Designing a minibinder against a DUF4183 domain-containing protein

The target is a DUF4183 domain-containing protein from Bacillales.

Target sequence: MVNHRNHRKIERQCACDCEDRFTWPRIKAIAVSSIPPPPVNFPDGTIIPTINRYFYIVTSDINLTNGATLAVSQFWDDNGNPATEFMIFNPNGYVNLYINAVMQEGGIYTLTPTSLTLSPDNSTIYRGTPIIIESLGFSTK

Starting binder sequence: GFEEDKERLRQYIQSLIDQLERAGYKRPLRFFKRLLRNLEKVEDPRQLVTLRYKVQDLAQYFAGVFFEINQ

Predicted structure:
């Protein structure tokens, strides 16, 4: 066994058409503006962001051929406590999902207060993979 | 007002899409194209503020994963 090497099953030479949901893409220089998006006028008050994070280190491989559903009880919150619900801020909020630090598109998962459901895919989330849910809300003050 | 702010954000997202198309990165492109579709459904300033934060979040994320562009 190679004790200190990452293994790749098949070498792929692919610019931008190959996509693996759970691995880092090859590093390339890209032209993305460093200028932040323009401010939005909100004359009726101050917008206050709230962020709740939930963490799960995968305990056994998750095959996604038929999708998967993870219960909120598998996650821990930012304070190190077991999560009892995923806080979802509607309508003025959004969720980020990271699997192995790779941000997932909003169309391939569904979050409820009690579960995270991942759409079917020809891939596996391996034991030890961190899954992070970040739920953001924007209230007025 | 709102329509002006919405148009400015649309142009910002479109500029990112154009840059990503030139660079040939399909995964980030899908994220920003989805954001642009969501922007067209935005009807009030609070929703627009929310989307603006999401746009900033994704732009920062992809800048951290793919090398910085602007010199």
């Amino acid at each position: 066994m190679v004790n200190h090497r990452n293994h790749r099953k098949i070498e792929r030479q692919c610019a931008c058409d190959c996509e693996d949901r759970f691995t880092w893409p090859r590093i390339k220089a890209i032209a993305v503006s460093s200028i932040p998006p323009p401010p939005v006028n909100f004359p009726d008050g101050t917008i206050i962001p709230t962020i709740n994070r939930y963490f799960y280190i995968v305990t056994s491989d998750i095959n996604l051929t038929n999708g998967a559903t993870l219960a909120v009880s598998q996650f821990w919150d930012d304070n190190g406590n077991p999560a009892t619900e995923f806080m979802i801020f509607n309508p003025n909020g959004y969720v980020n999902l990271y699997i192995n630090a790779v941000m997932q598109e909003g169309g391939i998962y569904t979050l409820t207060p009690t579960s995270l459901t991942l759409s079917p895919d020809n891939s596996t989330i391996y034991r030890g993979t961190p899954i992070i849910i970040e739920s953001l809300g924007f209230s007025t003050k | 007002g709102f329509e002006e702010d919405k148009e400015r954000l649309r142009q910002y997202i479109q500029s990112l899409i154009d840059q990503l198309e030139r660079a040939g990165y399909k995964r980030p492109l899908r994220f920003f194209k989805r954001l642009l579709r969501n922007l067209e459904k935005v009807e009030d300033p609070r929703q627009l503020v929310t989307l603006r934060y999401k746009v900033q979040d994704l732009a920062q994320y992809f800048a951290g994963v793919f090398f910085e562009i602007n010199q």

Every structure and every effect on binding described here is computed rather than measured.

Is predicted binding lower or higher after the binder mutations Y25W, R52L and V65I? Lower, so the starting design remains the parent, the best design so far. In the binder's third helix, Arg52 lies along target Pro37 to Val40 and hydrogen bonds to the backbone of Pro37 and Pro38. Leucine's side chain cannot make those bonds and touches only Val40. The binder also loses a hydrogen bond from position 25 to target Lys28 and contact from position 65 to target Pro25, so no single mutation can be blamed.

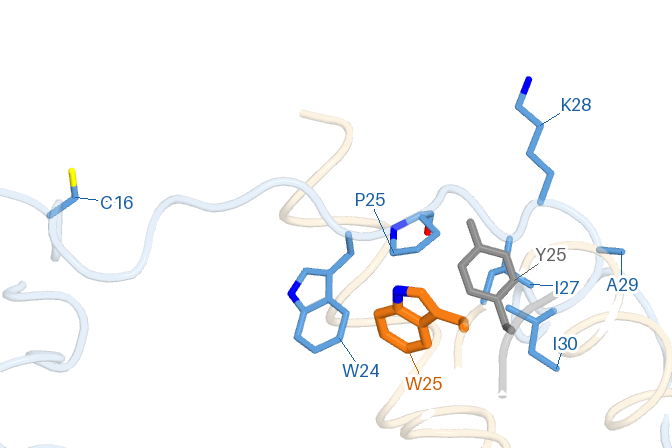
Y25W near target Cys16, Trp24, Ile27 and Lys28, with the old side chain gray, the new one orange and target residues blue. Only one of the repeated predictions is pictured each time, with dashes for its possible hydrogen bonds; some don't hold up in repeat predictions, and the text doesn't count them.

Should the F31K variant be considered a downgrade from the parent? Yes, a large predicted downgrade. Phe31, in the binder's second helix, rests against target Met103, Gln104 and Glu105. With lysine there, the binder cannot be placed reliably. Burying a charge may be costly here, even with a glutamate nearby.

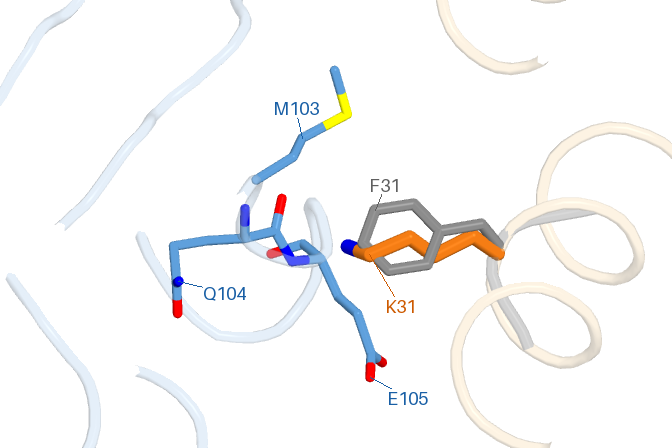
F31K laid onto the parent's pose, beside target Met103, Gln104 and Glu105.

In which direction do Y25F, F31M and V65I push predicted binding? Steeply downward. In the parent, these side chains meet the target around Lys28, Met103 and Trp24 respectively. All three replacements are hydrophobic, yet the variant has no dependable bound arrangement, so contacts cannot tell us what causes the drop.

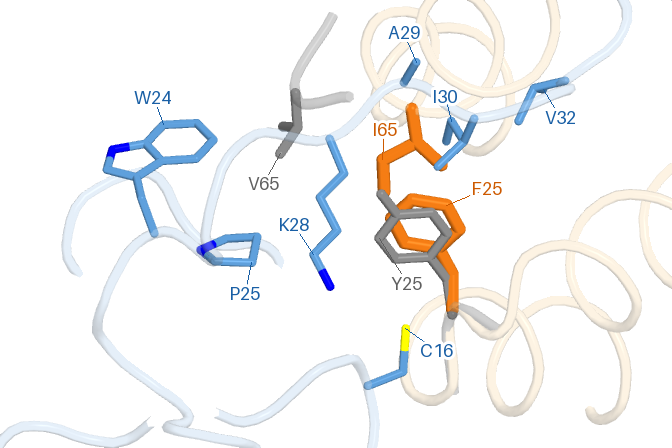
Y25F and V65I laid onto the parent's pose, near target Cys16, Trp24, Pro25 and Lys28.

Does Y25F alone outperform the parent? No, they are predicted to perform alike. The binder's loop residue Tyr25 touches target Cys16 and Ile30 and hydrogen bonds to the backbone of Lys28. Phenylalanine keeps no lasting contact, which suggests that these interactions contribute little.

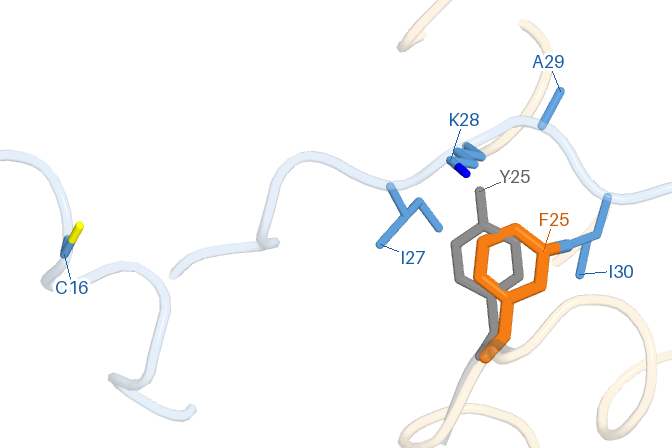
Y25F with target Cys16 and Ile27 through Ile30.

Is the combination of G24Y, Y25R and Y61F a gain, a loss or neutral for predicted binding? A loss. Neither new loop residue settles against the target. In the third helix, Phe61 still meets target Tyr98 and Met103 but lacks the tyrosine's hydrogen bonds to the backbone of Ala101 and Met103. The missing hydroxyl may matter, though three residues change and the binder also shifts.

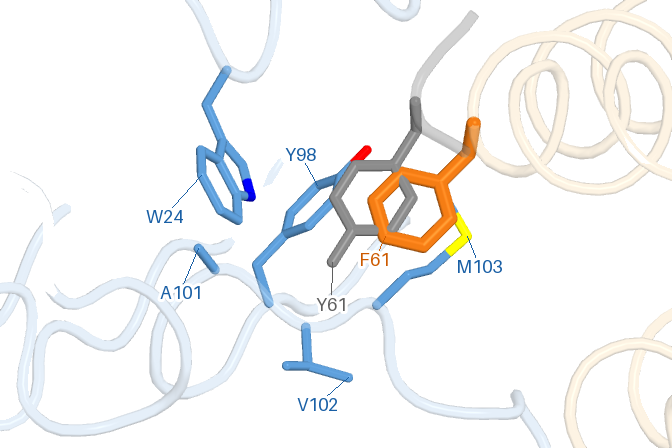
Y61F among target Trp24, Tyr98 and Ala101 through Met103.

Does V65M improve predicted binding? No, it is roughly neutral. Late in the third helix, methionine keeps valine's contacts with target Trp24 and Pro25 and also reaches Ile27. Two contacts disappear elsewhere, and the longer reach brings no net benefit.

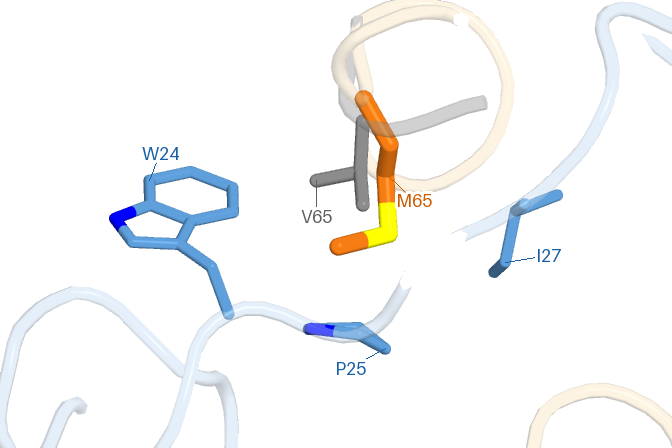
V65M beside target Trp24, Pro25 and Ile27.

Is computed binding lower or higher after R46L? Higher, and this variant becomes the parent. Arg46, early in the binder's third helix, lies against target Phe42, Asn92 and Thr140 without forming a salt bridge. Leucine retains the last two contacts, and binder Arg27 gains a hydrogen bond to the backbone of target Asp20. A site that offers only packing plausibly suits a nonpolar side chain better than an unpaired charge.

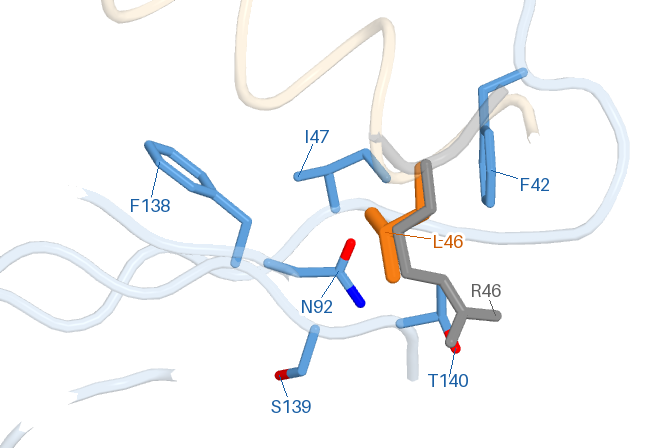
R46L near target Phe42, Ile47, Asn92, Phe138 and Thr140.

Should we count Y12R as a downgrade from this new parent? Yes, the predicted fall is severe. Tyr12, in the binder's first helix, lies along target Ile35, Pro36, Pro37 and Pro38 and hydrogen bonds to the Ile35 backbone. Arginine only grazes target Ala31, the binder moves, and its Asp5 and Arg8 lose their contacts too. Aromatic rings pack well against prolines, so this tyrosine probably anchors the helix.

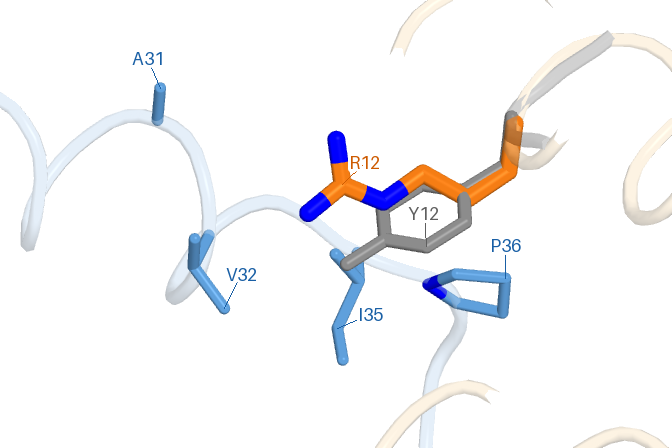
Y12R near target Ala31, Val32, Ile35 and Pro36, with the parent laid onto the new pose.

Which way does T50I push modelled binding? Nowhere; it stays put, and the parent is kept. Thr50, in the binder's third helix, meets target Asn92, Gly93 and Phe138. Isoleucine keeps these and adds Tyr94, so the hydroxyl seems dispensable and the extra carbon surface of little value.

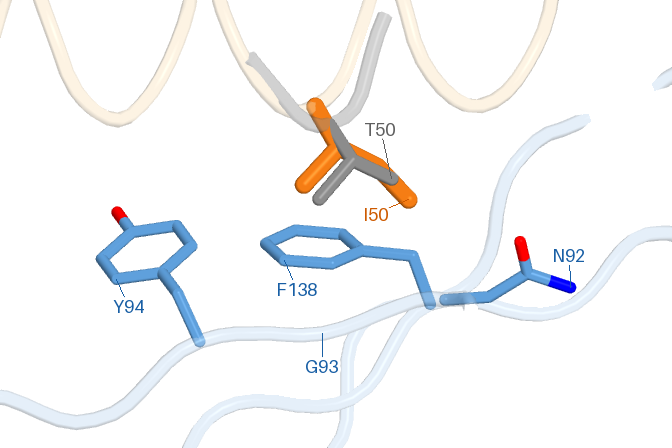
T50I against target Asn92, Gly93, Tyr94 and Phe138.

Does the F67D variant outperform the parent? No, their predicted binding is similar. Phe67, near the binder's C-terminus, touches target Ala29, whereas aspartate finds no steady partner. Binder Phe66 picks up target Val32, which may compensate.

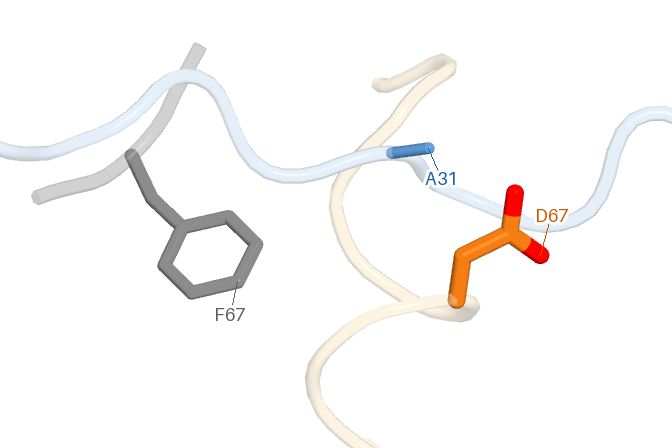
F67D near target Ala31, with the parent laid onto the new pose.

Would you label T50M a gain, a loss or neutral? A predicted loss. Methionine keeps threonine's contacts and adds target Tyr94, just as isoleucine does, so the contacts do not explain the difference. Perhaps a long, flexible side chain is harder to accommodate here.

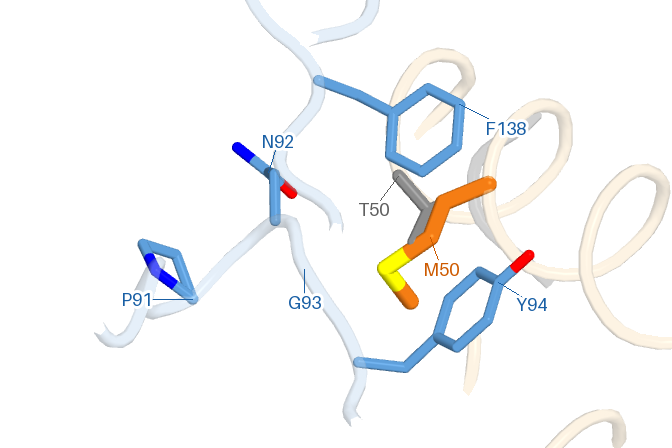
T50M beside target Pro91 through Tyr94 and Phe138.

Does L58V improve predicted binding? Yes, and it joins R46L in the parent. Leu58, midway along the binder's third helix, presses on target Met103, which the shorter valine only brushes. Although some contacts are lost elsewhere, binder Tyr53 gains packing and a backbone hydrogen bond with target Tyr94, and binder Lys54 bonds to the backbone of target Val95. The smaller side chain may let the helix settle closer to that strand.

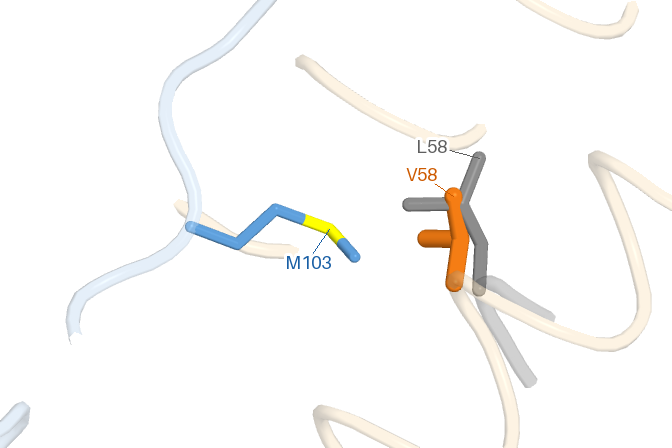
L58V next to target Met103.

Is predicted binding lower or higher after L9I? Neither; it is essentially the same. Leu9, in the binder's first helix, skims target Pro37 and Pro38. Isoleucine sits more firmly on Pro38, but this exchange of similar side chains seems too small to matter and is not carried forward.

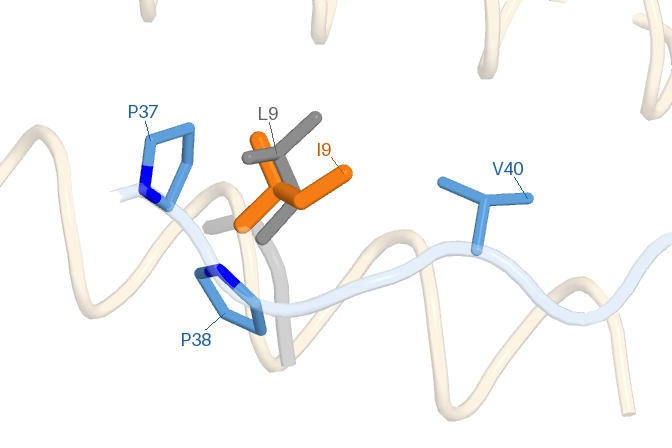
L9I with target Pro37, Pro38 and Val40.

Is I69Y a downgrade from the parent? No, it is predicted to be a lateral move. Ile69, at the end of the binder's third helix, touches target Arg26, while tyrosine makes no consistent contact. As with position 67, the original contact appears expendable.

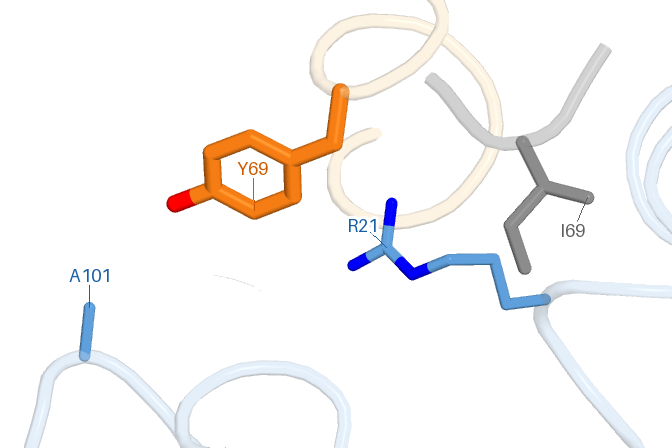
I69Y with target Arg21 and Ala101, the parent laid onto the new pose.

In which direction do Q19M, Y25F and R52A push computed binding? Downward. The binder shifts, its first-helix Met19 meeting target Trp24 and its Phe25 meeting target Phe22. Binder Ala52 touches target Pro38 and Val40 but loses arginine's hydrogen bonds to the proline backbone. Both trials that remove Arg52 fare worse, which suggests that it matters, although neither isolates it.

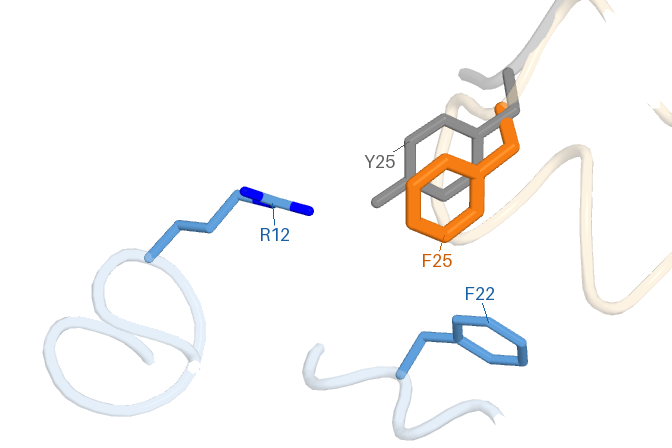
Y25F near target Arg12 and Phe22, with the parent laid onto the new pose.

Does a variant with F31M, V49I and V65I outperform the parent? Yes, it is predicted to bind better, and all three mutations are carried forward. In the binder's third helix, Ile49 adds target Phe42 to valine's contacts with Val40 and Ile47, plausibly filling that hydrophobic patch better. Binder Met31 keeps target Met103 and Glu105, while binder Ile65 loses touch with target Trp24. The binder also shifts, and its Gln60 bonds to the backbone of target Val32. No one mutation can take the credit. Recall that F31M and V65I belong to an earlier combination that fares far worse, so their effect may depend on the surrounding sequence.

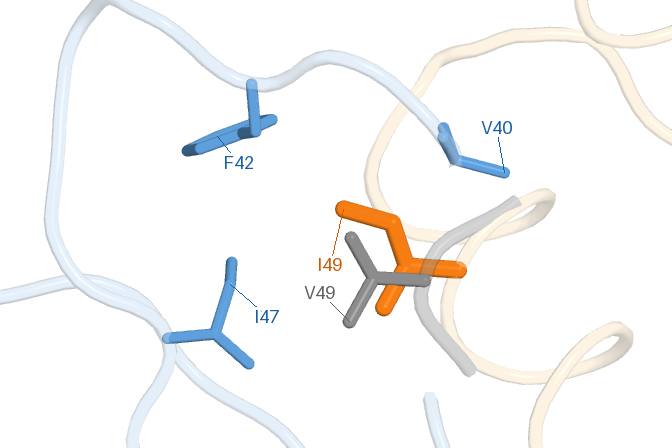
V49I among target Val40, Phe42 and Ile47.

Are P28Y, Y61M and A63H together a gain, a loss or neutral? A large predicted loss. In the binder's second helix, Tyr28 gives up proline's contact with target Cys18. Binder Met61 still lies against target Met103 but no longer bonds to its backbone. Binder Ala63 fits against target Val32, Ser33 and Ser34, whereas histidine only grazes Ser34. The binder shifts, possibly because of the added bulk, but the three effects cannot be separated.

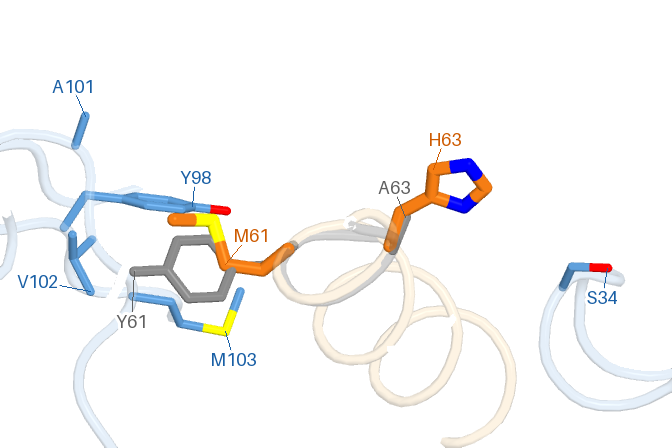
Y61M and A63H near target Ser34, Tyr98 and Met103, with the parent laid onto the new pose.

Does T50A improve modelled binding? No, it is about neutral, and threonine stays. Alanine reaches the same target residues, Asn92, Gly93 and Phe138, so a small side chain seems sufficient.

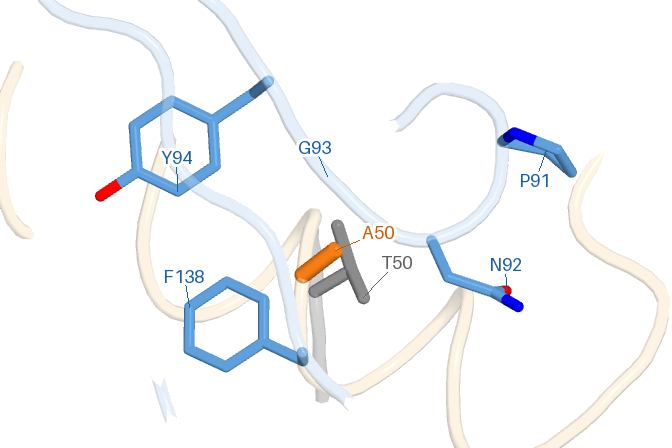
T50A beside target Pro91 through Tyr94 and Phe138.

Is predicted binding lower or higher after Y61I? Lower. Binder Tyr61 rests on target Val102 and Met103 and hydrogen bonds to the Met103 backbone. Isoleucine keeps only the Met103 packing, and binder Val58 and Gln60 lose contacts as well. This single mutation supports a preference for tyrosine, probably for both its ring and its hydroxyl.

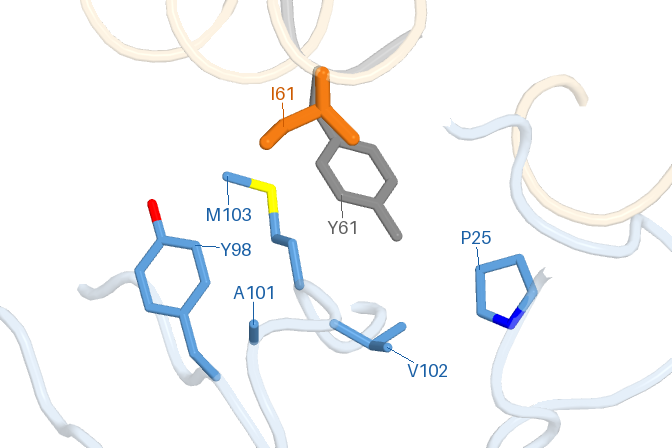
Y61I with target Pro25, Tyr98 and Ala101 through Met103.

The best design overall carries F31M, R46L, V49I, L58V and V65I. It has a confidently modelled interface and is predicted to bind far better than the starting design.

Final binder sequence: GFEEDKERLRQYIQSLIDQLERAGYKRPLRMFKRLLRNLEKVEDPLQLITLRYKVQDVAQYFAGIFFEINQ

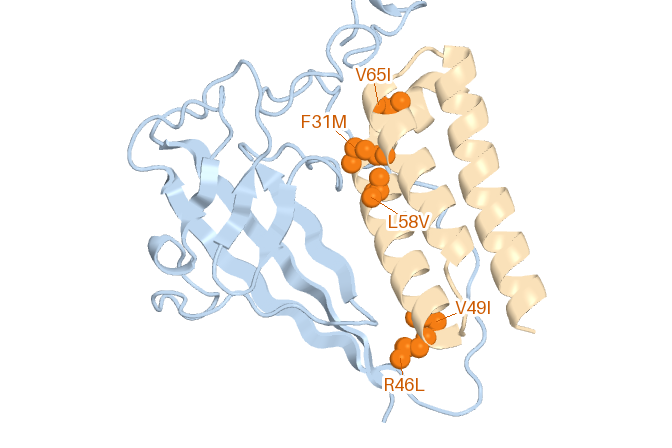
The whole final complex, with the target pale blue, the binder pale orange and the side chains that differ from the start as orange spheres.

What, then, does this target want from a binder? Along the target's proline-rich loop, Ile35 to Val40, the predictions favor side chains that both pack and hydrogen bond to backbone: tyrosine at binder position 12 and, less certainly, arginine at 52. Binder Tyr61 does the same job at target Met103.

The predictions also favor nonpolar side chains early in the third helix, with leucine at 46 and possibly isoleucine at 49. They prefer valine to leucine at 58, with binder Tyr53, Lys54 and Asp57 hydrogen bonding to the target strand from Tyr94 to Asn96. Position 31 takes phenylalanine or, in a suitable background, methionine, and position 50 takes alanine, threonine or isoleucine.

The changes to avoid, by these predictions, are arginine at 12, lysine at 31, methionine at 50 and replacement of the tyrosine at 61. The single mutations tried at binder positions 9, 25, 65, 67 and 69 make little predicted difference.